# Nanobody design against the curli assembly protein CsgC

The target is the curli assembly protein CsgC from Aureimonas.

Target sequence: MRFAAASCLVGALLMGGPVHAQDAPMAIASIVVEPGAGTVRLTGRALGLSNGHVEARMMIEKSGPSGRTSTTQGGEFELSVGQDAVVATVGLSLSPGDKLDVDLVLTNGEREISRSRLNVGS

Starting nanobody, numbered sequentially rather than by an antibody scheme: DVQLQASGGGSVQAGGSLRLSCVASQNIFNFFSLGWYRQVPGSQRERVALINIGTPSYAGSVEGRFTISRDNAKNSIYLQMNNLKPEDSAVYYCRAFGDRKYWGQGTQVTVSS

Folding the sequences together gives this model.
Amino acid sequence: MRFAAASCLVGALLMGGPVHAQDAPMAIASIVVEPGAGTVRLTGRALGLSNGHVEARMMIEKSGPSGRTSTTQGGEFELSVGQDAVVATVGLSLSPGDKLDVDLVLTNGEREISRSRLNVGS
Amino acid sequence: DVQLQASGGGSVQAGGSLRLSCVASQNIFNFFSLGWYRQVPGSQRERVALINIGTPSYAGSVEGRFTISRDNAKNSIYLQMNNLKPEDSAVYYCRAFGDRKYWGQGTQVTVSS
Repeated sequence: MRFAAASCLVGALLMGGPVHAQDAPMAIASIVVEPGAGTVRLTGRALGLSNGHVEARMMIEKSGPSGRTSTTQGGEFELSVGQDAVVATVGLSLSPGDKLDVDLVLTNGEREISRSRLNVGS
Repeated sequence: DVQLQASGGGSVQAGGSLRLSCVASQNIFNFFSLGWYRQVPGSQRERVALINIGTPSYAGSVEGRFTISRDNAKNSIYLQMNNLKPEDSAVYYCRAFGDRKYWGQGTQVTVSS
């Protein structure tokens, strides 16, 4: 009982740690996957949490029976608070046995702001 | 690799207008951000305008006076610069961002009082 209460206090400080300015990224990266007939559409998105300049890079590697593809898309964006912007979009063929690795990185200058990764086997 | 060729700089009086052009060496689709930066000697390059798959954006100092546009058929972007001020004098560079950052050579803009 007392240890559980003490763990809750320590856990709250450690587990629920400060989510103030240092823990709040300028933007949040996400990857949306939309399947089609033998295809997939990948959309990179950035949700702005503060106003500012964001560089986005979505790196895509596909390998398997249908062949090997490596591609990178990127851009520079001025994000506003609450803006959910499309920062990359790619359509690919995807067959059974293909592996897909997607990495979306958001940066400001040299500083990484946010990253989202996706691994798909089929 | 992408090569960028900027042109259209020159000398004008304050209040005048210029139009810059930048041609890319290969097809740049909606997946590259394109833009204009400028540099005054002794300073870092500063962002002027960006165009990407979203809405164009501008530095506060040029908003309302400059307009960036794109012609995908010609692999080109443009910067229409109106109501020019002496502080707009700089070397203007076009830039593309995709798999990496690409810069064109600069074009000089000089605005006299």

All structures and binding outcomes here are computed, and none has been tested by experiment.

## Trial 1: F97H and R100K

Both changes fall in the binder's CDR3, where F97 lies against the target's E55, G74, G75 and E76, and R100 only grazes target R57. The pair is predicted to weaken binding, so the starting design remains the incumbent, the best so far. The variant cannot be placed reliably on the target. Histidine's smaller, more polar ring may suit this patch poorly, but its effect is not separated from that of R100K.

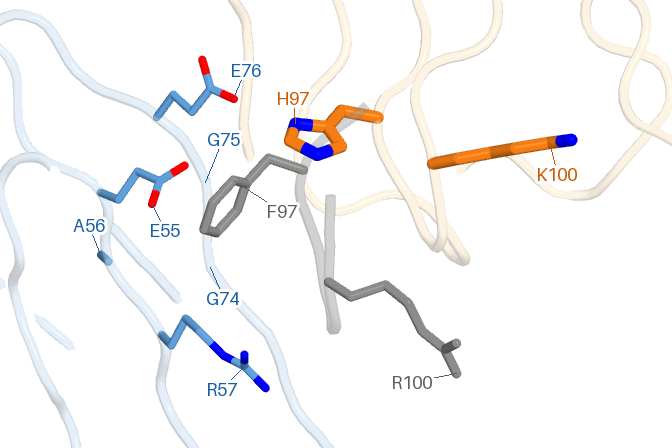
F97H and R100K near target E55, R57 and G74 to E76, with old side chains gray, new ones orange and target residues blue. Throughout, dashed lines are the polar contacts of just the one model drawn; some don't hold up in repeat predictions, and the text doesn't count them.

## Trial 2: N52D and F97I

In the binder's CDR2, N52 hydrogen-bonds to the backbone of target E76 and touches target F77. It becomes aspartate, while F97 becomes isoleucine. This variant comes out behind in the prediction, with no dependable binding position. Aspartate would bring negative charge close to a glutamate, and isoleucine lacks a flat face, so either could be responsible.

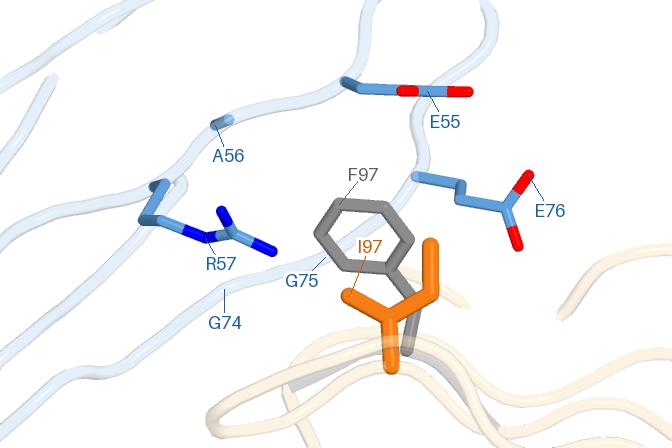
F97I overlaid on the earlier pose, beside target E55, R57 and G74 to E76.

## Trial 3: L50F and F97V

Binder L50, in CDR2, rests against target E76. It gains a ring as F97 gives one up. Affinity is expected to fall, and the docking is again uncertain. Valine may leave a gap, or the larger residue at 50 may crowd E76.

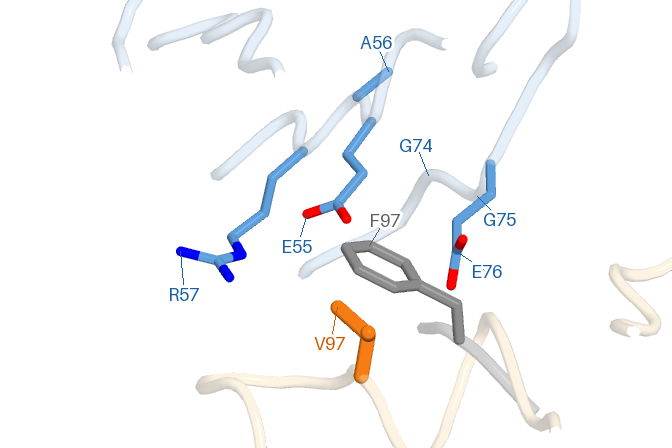
F97V beside target E55, R57 and G74 to E76.

## Trial 4: F97L

Leucine alone replaces the binder ring that covers target E55 and G74 to E76. The change is predicted to destabilize the complex, and no clear arrangement emerges. This isolates position 97 and suggests that being hydrophobic is not enough. Glycines leave the strand backbone exposed, offering a surface that probably suits a broad, flat ring.

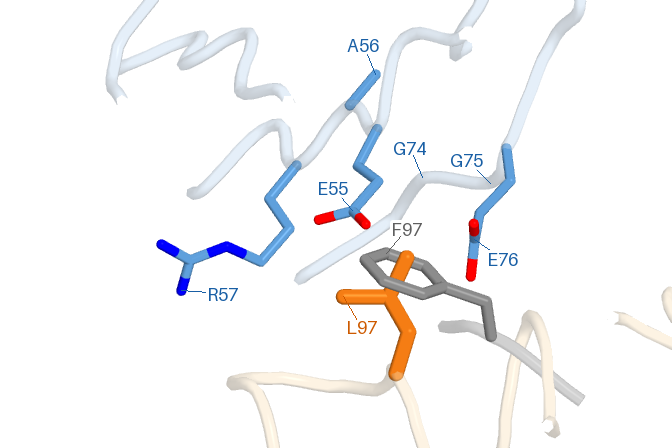
F97L with target E55 to R57 and G74 to E76.

## Trial 5: F97M

Methionine offers a long, flexible side chain for the same patch. It too is predicted to weaken binding, leaving the nanobody without a convincing placement. Flexibility apparently cannot substitute for phenylalanine's rigid face.

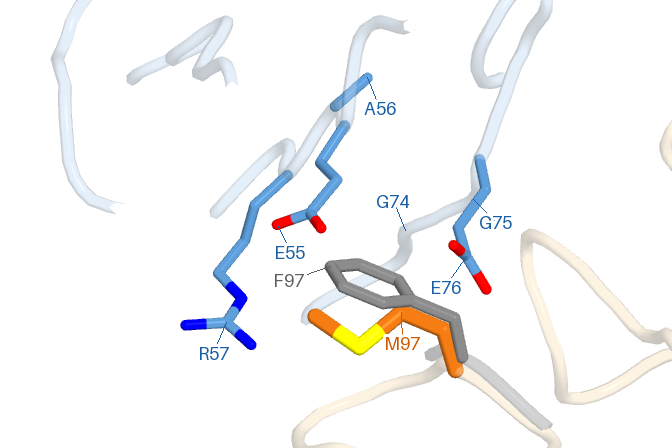
F97M superimposed on the earlier pose, near target E55, R57 and G74 to E76.

## Trial 6: F32H

Binder F32, in CDR1, only brushes target G74. With histidine here, predicted affinity is essentially unchanged, and the incumbent stays. H32 makes no lasting contact, although binder G98 gains a backbone-to-backbone hydrogen bond with target G74. The ring at 32 seems to contribute little in this pose.

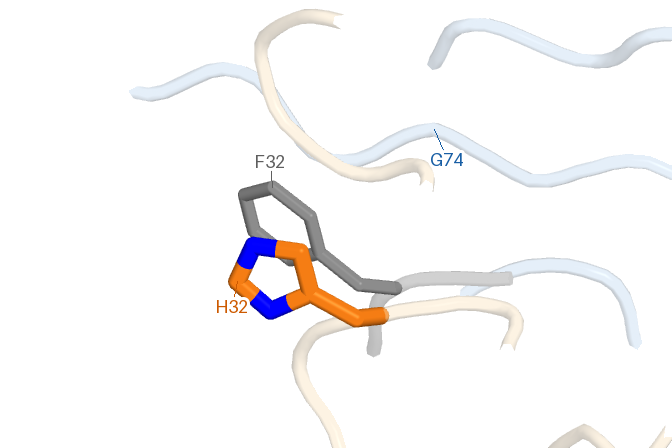
F32H next to target G74.

## Trial 7: I53L and K101F

Binder I53, in CDR2, touches target V86 and V87, while K101, in CDR3, forms a salt bridge with target E55. Together the changes are predicted to strengthen binding greatly, and both are carried into a new incumbent.

F101 lies against target E55 and E110, and binder framework residue W103 gains a hydrogen bond to E110. L53 has no persistent contact, and binder Y37 and N52 lose their hydrogen bonds to target E76. Glutamate has nonpolar carbons beneath its charged tip, and covering them with a ring may be worth more than an exposed salt bridge. Neither change is tested alone, so the credit belongs to the pair.

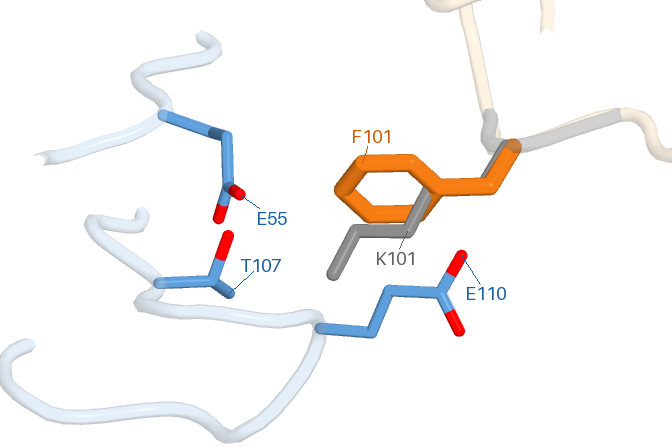
K101F near target E55, T107 and E110, with the old binder laid onto the new pose.

## Trial 8: F32R and G98P

In the new incumbent, binder F32 sits against target T72, Q73 and G74, and G98 in CDR3 skims target R57. The combination is expected to reduce affinity and is dropped.

The nanobody moves. R32 hydrogen-bonds to target Q73 and touches G74, while P98 just reaches T72. Binder Y37 regains its bond to target E76, and S33 switches to that residue's backbone, but F97 loses target E55 and R57. Proline may constrain the loop and displace the neighboring ring, though the arginine could also drive the movement.

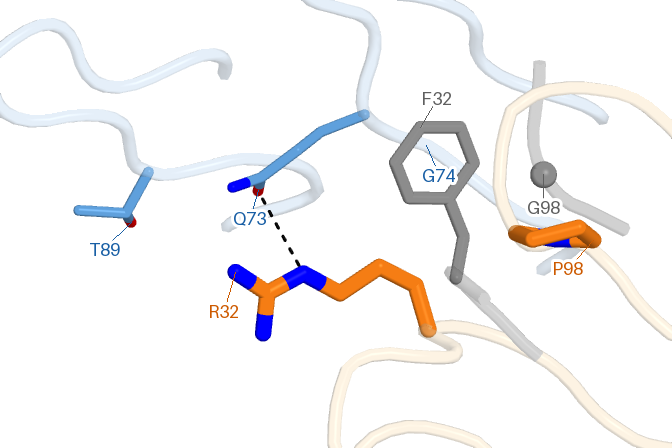
F32R and G98P near target Q73, G74 and T89, with the old binder laid onto the new pose.

## Trial 9: F97K

Binder F97 now spans target E55, A56, R57, G75 and E76. Lysine in its place comes out far behind in the prediction, with no credible pose. Despite the two nearby glutamates, a positive charge apparently cannot make up for the lost ring, and target R57 may repel it.

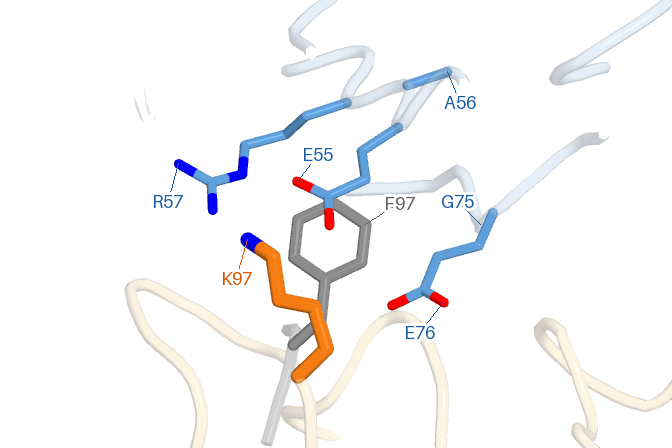
F97K among target E55, A56, R57, G75 and E76.

## Trial 10: F32Y and S33G

In the binder's CDR1, F32 contacts target T72 to G74, and S33 nestles against target E76 and hydrogen-bonds to it. These changes are predicted to destabilize the complex severely, and its geometry becomes uncertain. Glycine removes the serine hydroxyl and loosens the backbone, a plausible cause, but tyrosine's added hydroxyl may also matter.

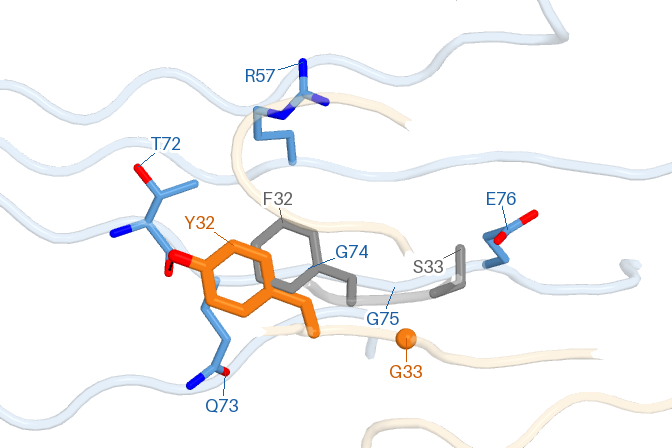
F32Y and S33G beside target R57 and T72 to E76.

## Trial 11: F97K and D99E

Lysine again replaces the ring at 97, now with a longer acid at binder position 99, whose backbone hydrogen-bonds to target R57. Expected affinity drops sharply, and the variant finds no reliable placement. F97K does this by itself, so we learn only that D99E does not rescue it.

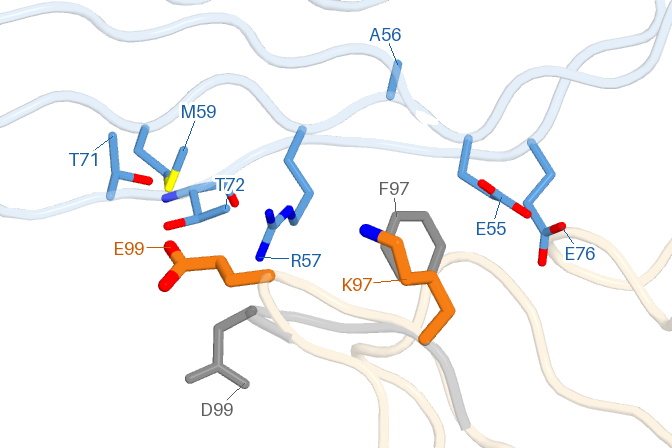
F97K and D99E overlaid on the earlier pose, near target E55, R57, M59, T72 and E76.

## Trial 12: D99R

This change reverses the charge of the CDR3 residue whose backbone bonds to target R57. It is predicted to strengthen binding, and R99 joins the incumbent.

The backbone bond survives, since it needs no particular side chain. Elsewhere, binder framework residue R47 gains a hydrogen bond to target H53, and binder N52 again touches target E76 and bonds to its backbone. Arginine may suit this glutamate-rich face better than aspartate, but it makes no new contact of its own that would explain the gain.

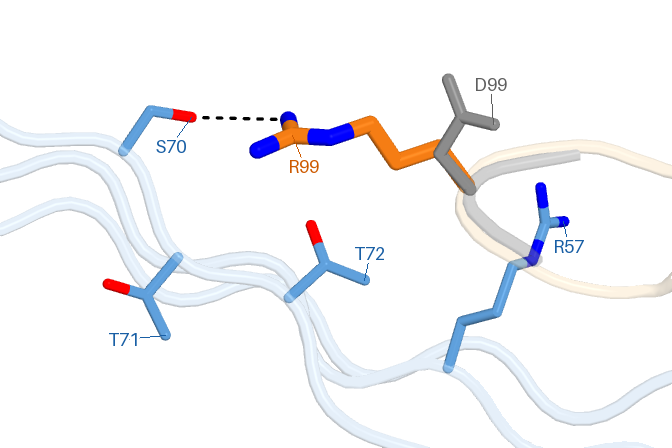
D99R near target R57, S70, T71 and T72.

## Trial 13: F32L and R100G

Binder F32 lies along target T72 to G75, while R100 has only a glancing contact with target R57. The pair is expected to enhance affinity, and both changes are kept.

The nanobody settles differently, with L32 against target Q73 and G74, and G100 still at the fringe of R57. Binder R99 now lies against target M59, forms a salt bridge with E61 and hydrogen-bonds to T72. Glycine may free the loop or remove repulsion from R57, and the smaller leucine may allow the repositioning. Their contributions cannot be separated.

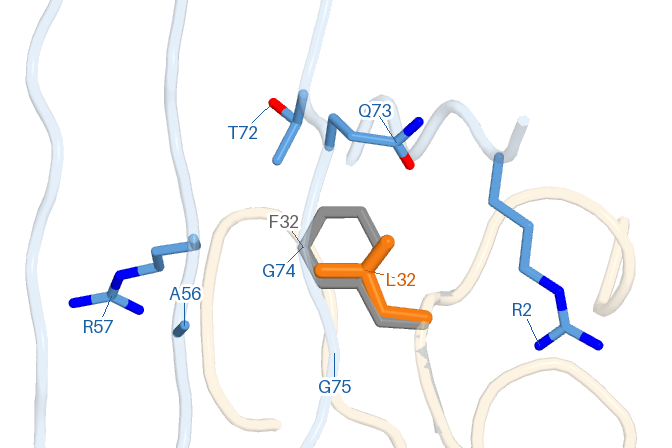
F32L near target R57 and T72 to G75, with the old binder laid onto the new pose.

## Trial 14: L53F and Y102R

Binder L53 now touches target G75, whereas Y102 in CDR3 has no regular contact with the target. This variant falls far behind the incumbent in the prediction.

F53 lies against target Q73 and G74 in an altered pose. Binder N52 gains contact with target G75, and binder R95 a salt bridge with target E55, but R99 loses M59, E61 and T72. R102 makes no stable contact. The bulkier F53 may push the nanobody aside, or losing Y102 may unsettle CDR3.

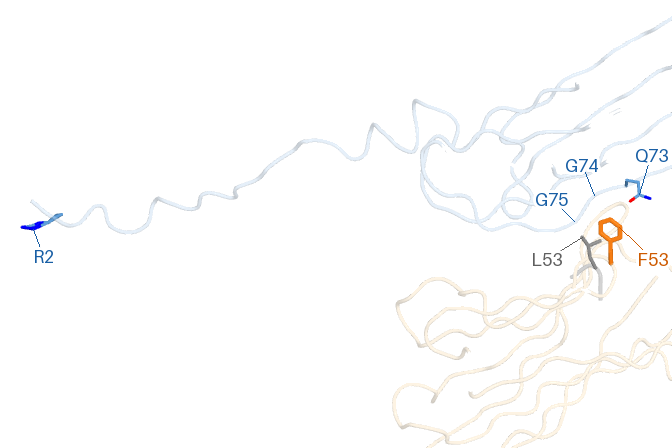
L53F beside target R2, Q73, G74 and G75.

## Trial 15: S33K

Lysine replaces the small binder serine that touches and hydrogen-bonds to target E76. Binding is predicted to weaken greatly, and no trustworthy pose remains. The charges are complementary, but lysine is probably too long for this close approach. Together with trial 10, this suggests that the site favors a short polar side chain.

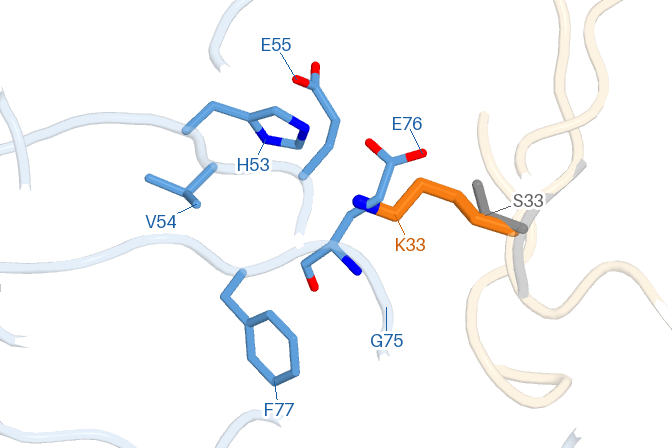
S33K superimposed on the earlier pose, near target H53 to E55 and G75 to F77.

## Trial 16: G100Y and Y102F

Binder G100 scarcely meets target R57, and Y102 has no consistent target partner. Adding a ring at the first and removing a hydroxyl at the second is expected to reduce affinity.

Neither new residue improves on those contacts. Binder R95 gains a salt bridge with target E55, but F97 loses target A56 and R99 loses its hydrogen bond to target T72. Either change may subtly reshape CDR3.

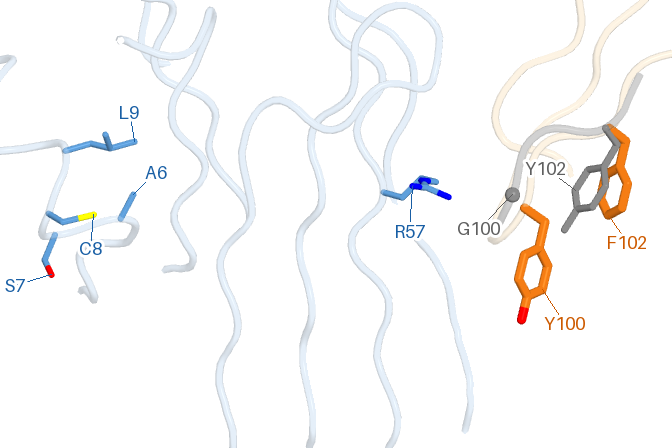
G100Y and Y102F with target A6 to L9 and R57.

## Trial 17: Y102S

Serine alone replaces binder Y102, which makes no sustained contact with the target. The complex is predicted to be much less stable and has no well-defined arrangement. Direct contacts do not explain this. Tyrosine may support the shape of CDR3, which would also fit trials 14 and 16.

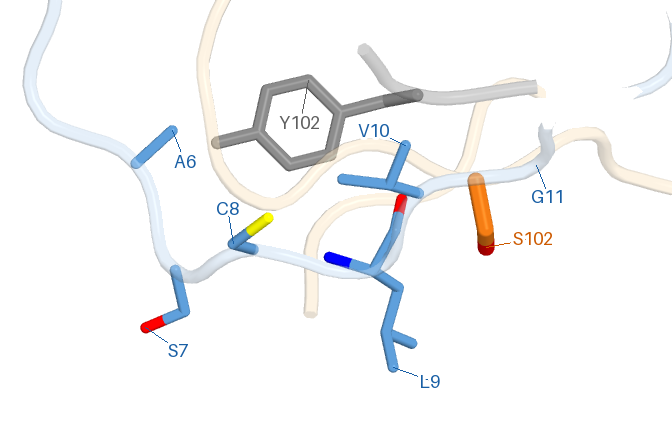
Y102S overlaid on the earlier pose, near target A6 to G11.

## What this target wants from a binder

The best design is the incumbent from trial 13, carrying F32L, I53L, D99R, R100G and K101F. It comes out far ahead of the start in the prediction, with a confidently modelled interface.

Final sequence: DVQLQASGGGSVQAGGSLRLSCVASQNIFNFLSLGWYRQVPGSQRERVALINLGTPSYAGSVEGRFTISRDNAKNSIYLQMNNLKPEDSAVYYCRAFGRGFYWGQGTQVTVSS

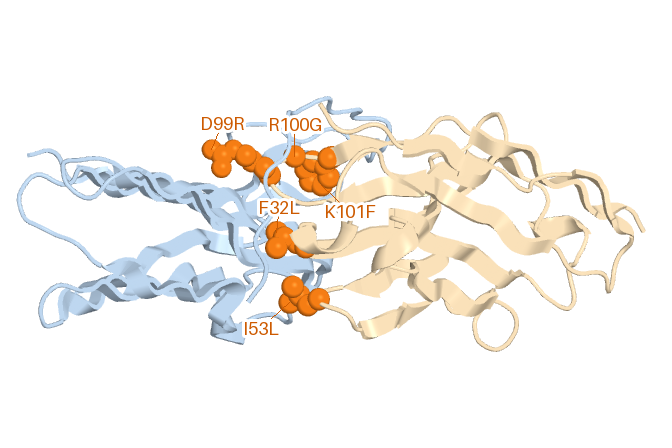
The final complex, with the target pale blue, the binder pale orange and side chains that differ from the start as orange spheres.

The predictions favor a CDR3 that lays flat rings across the target's strands. Binder F97 covers target E55 to R57, G75 and E76, and no replacement tried preserves a reliable pose. Binder F101 and framework W103 extend the interface to target E110. Arginine suits position 99, where it reaches target M59, E61 and T72 in a design with leucine at 32 and glycine at 100.

Target E76 is the polar hub, met by binder S33, L50, N52 and R95, with a small hydroxyl side chain favored at 33. Binder R47 engages target H53 and E78, and the leucines at 32 and 53 rest on target Q73 to G75, although each arrived with another change.

The predictions argue against swapping F97 for an aliphatic residue, and against lysine at 33 or 97 merely because glutamates are near. Proline at 98, phenylalanine at 53 and tyrosine at 100 are suspect, though tested only in pairs. They also favor keeping Y102, which appears to matter without steadily touching the target.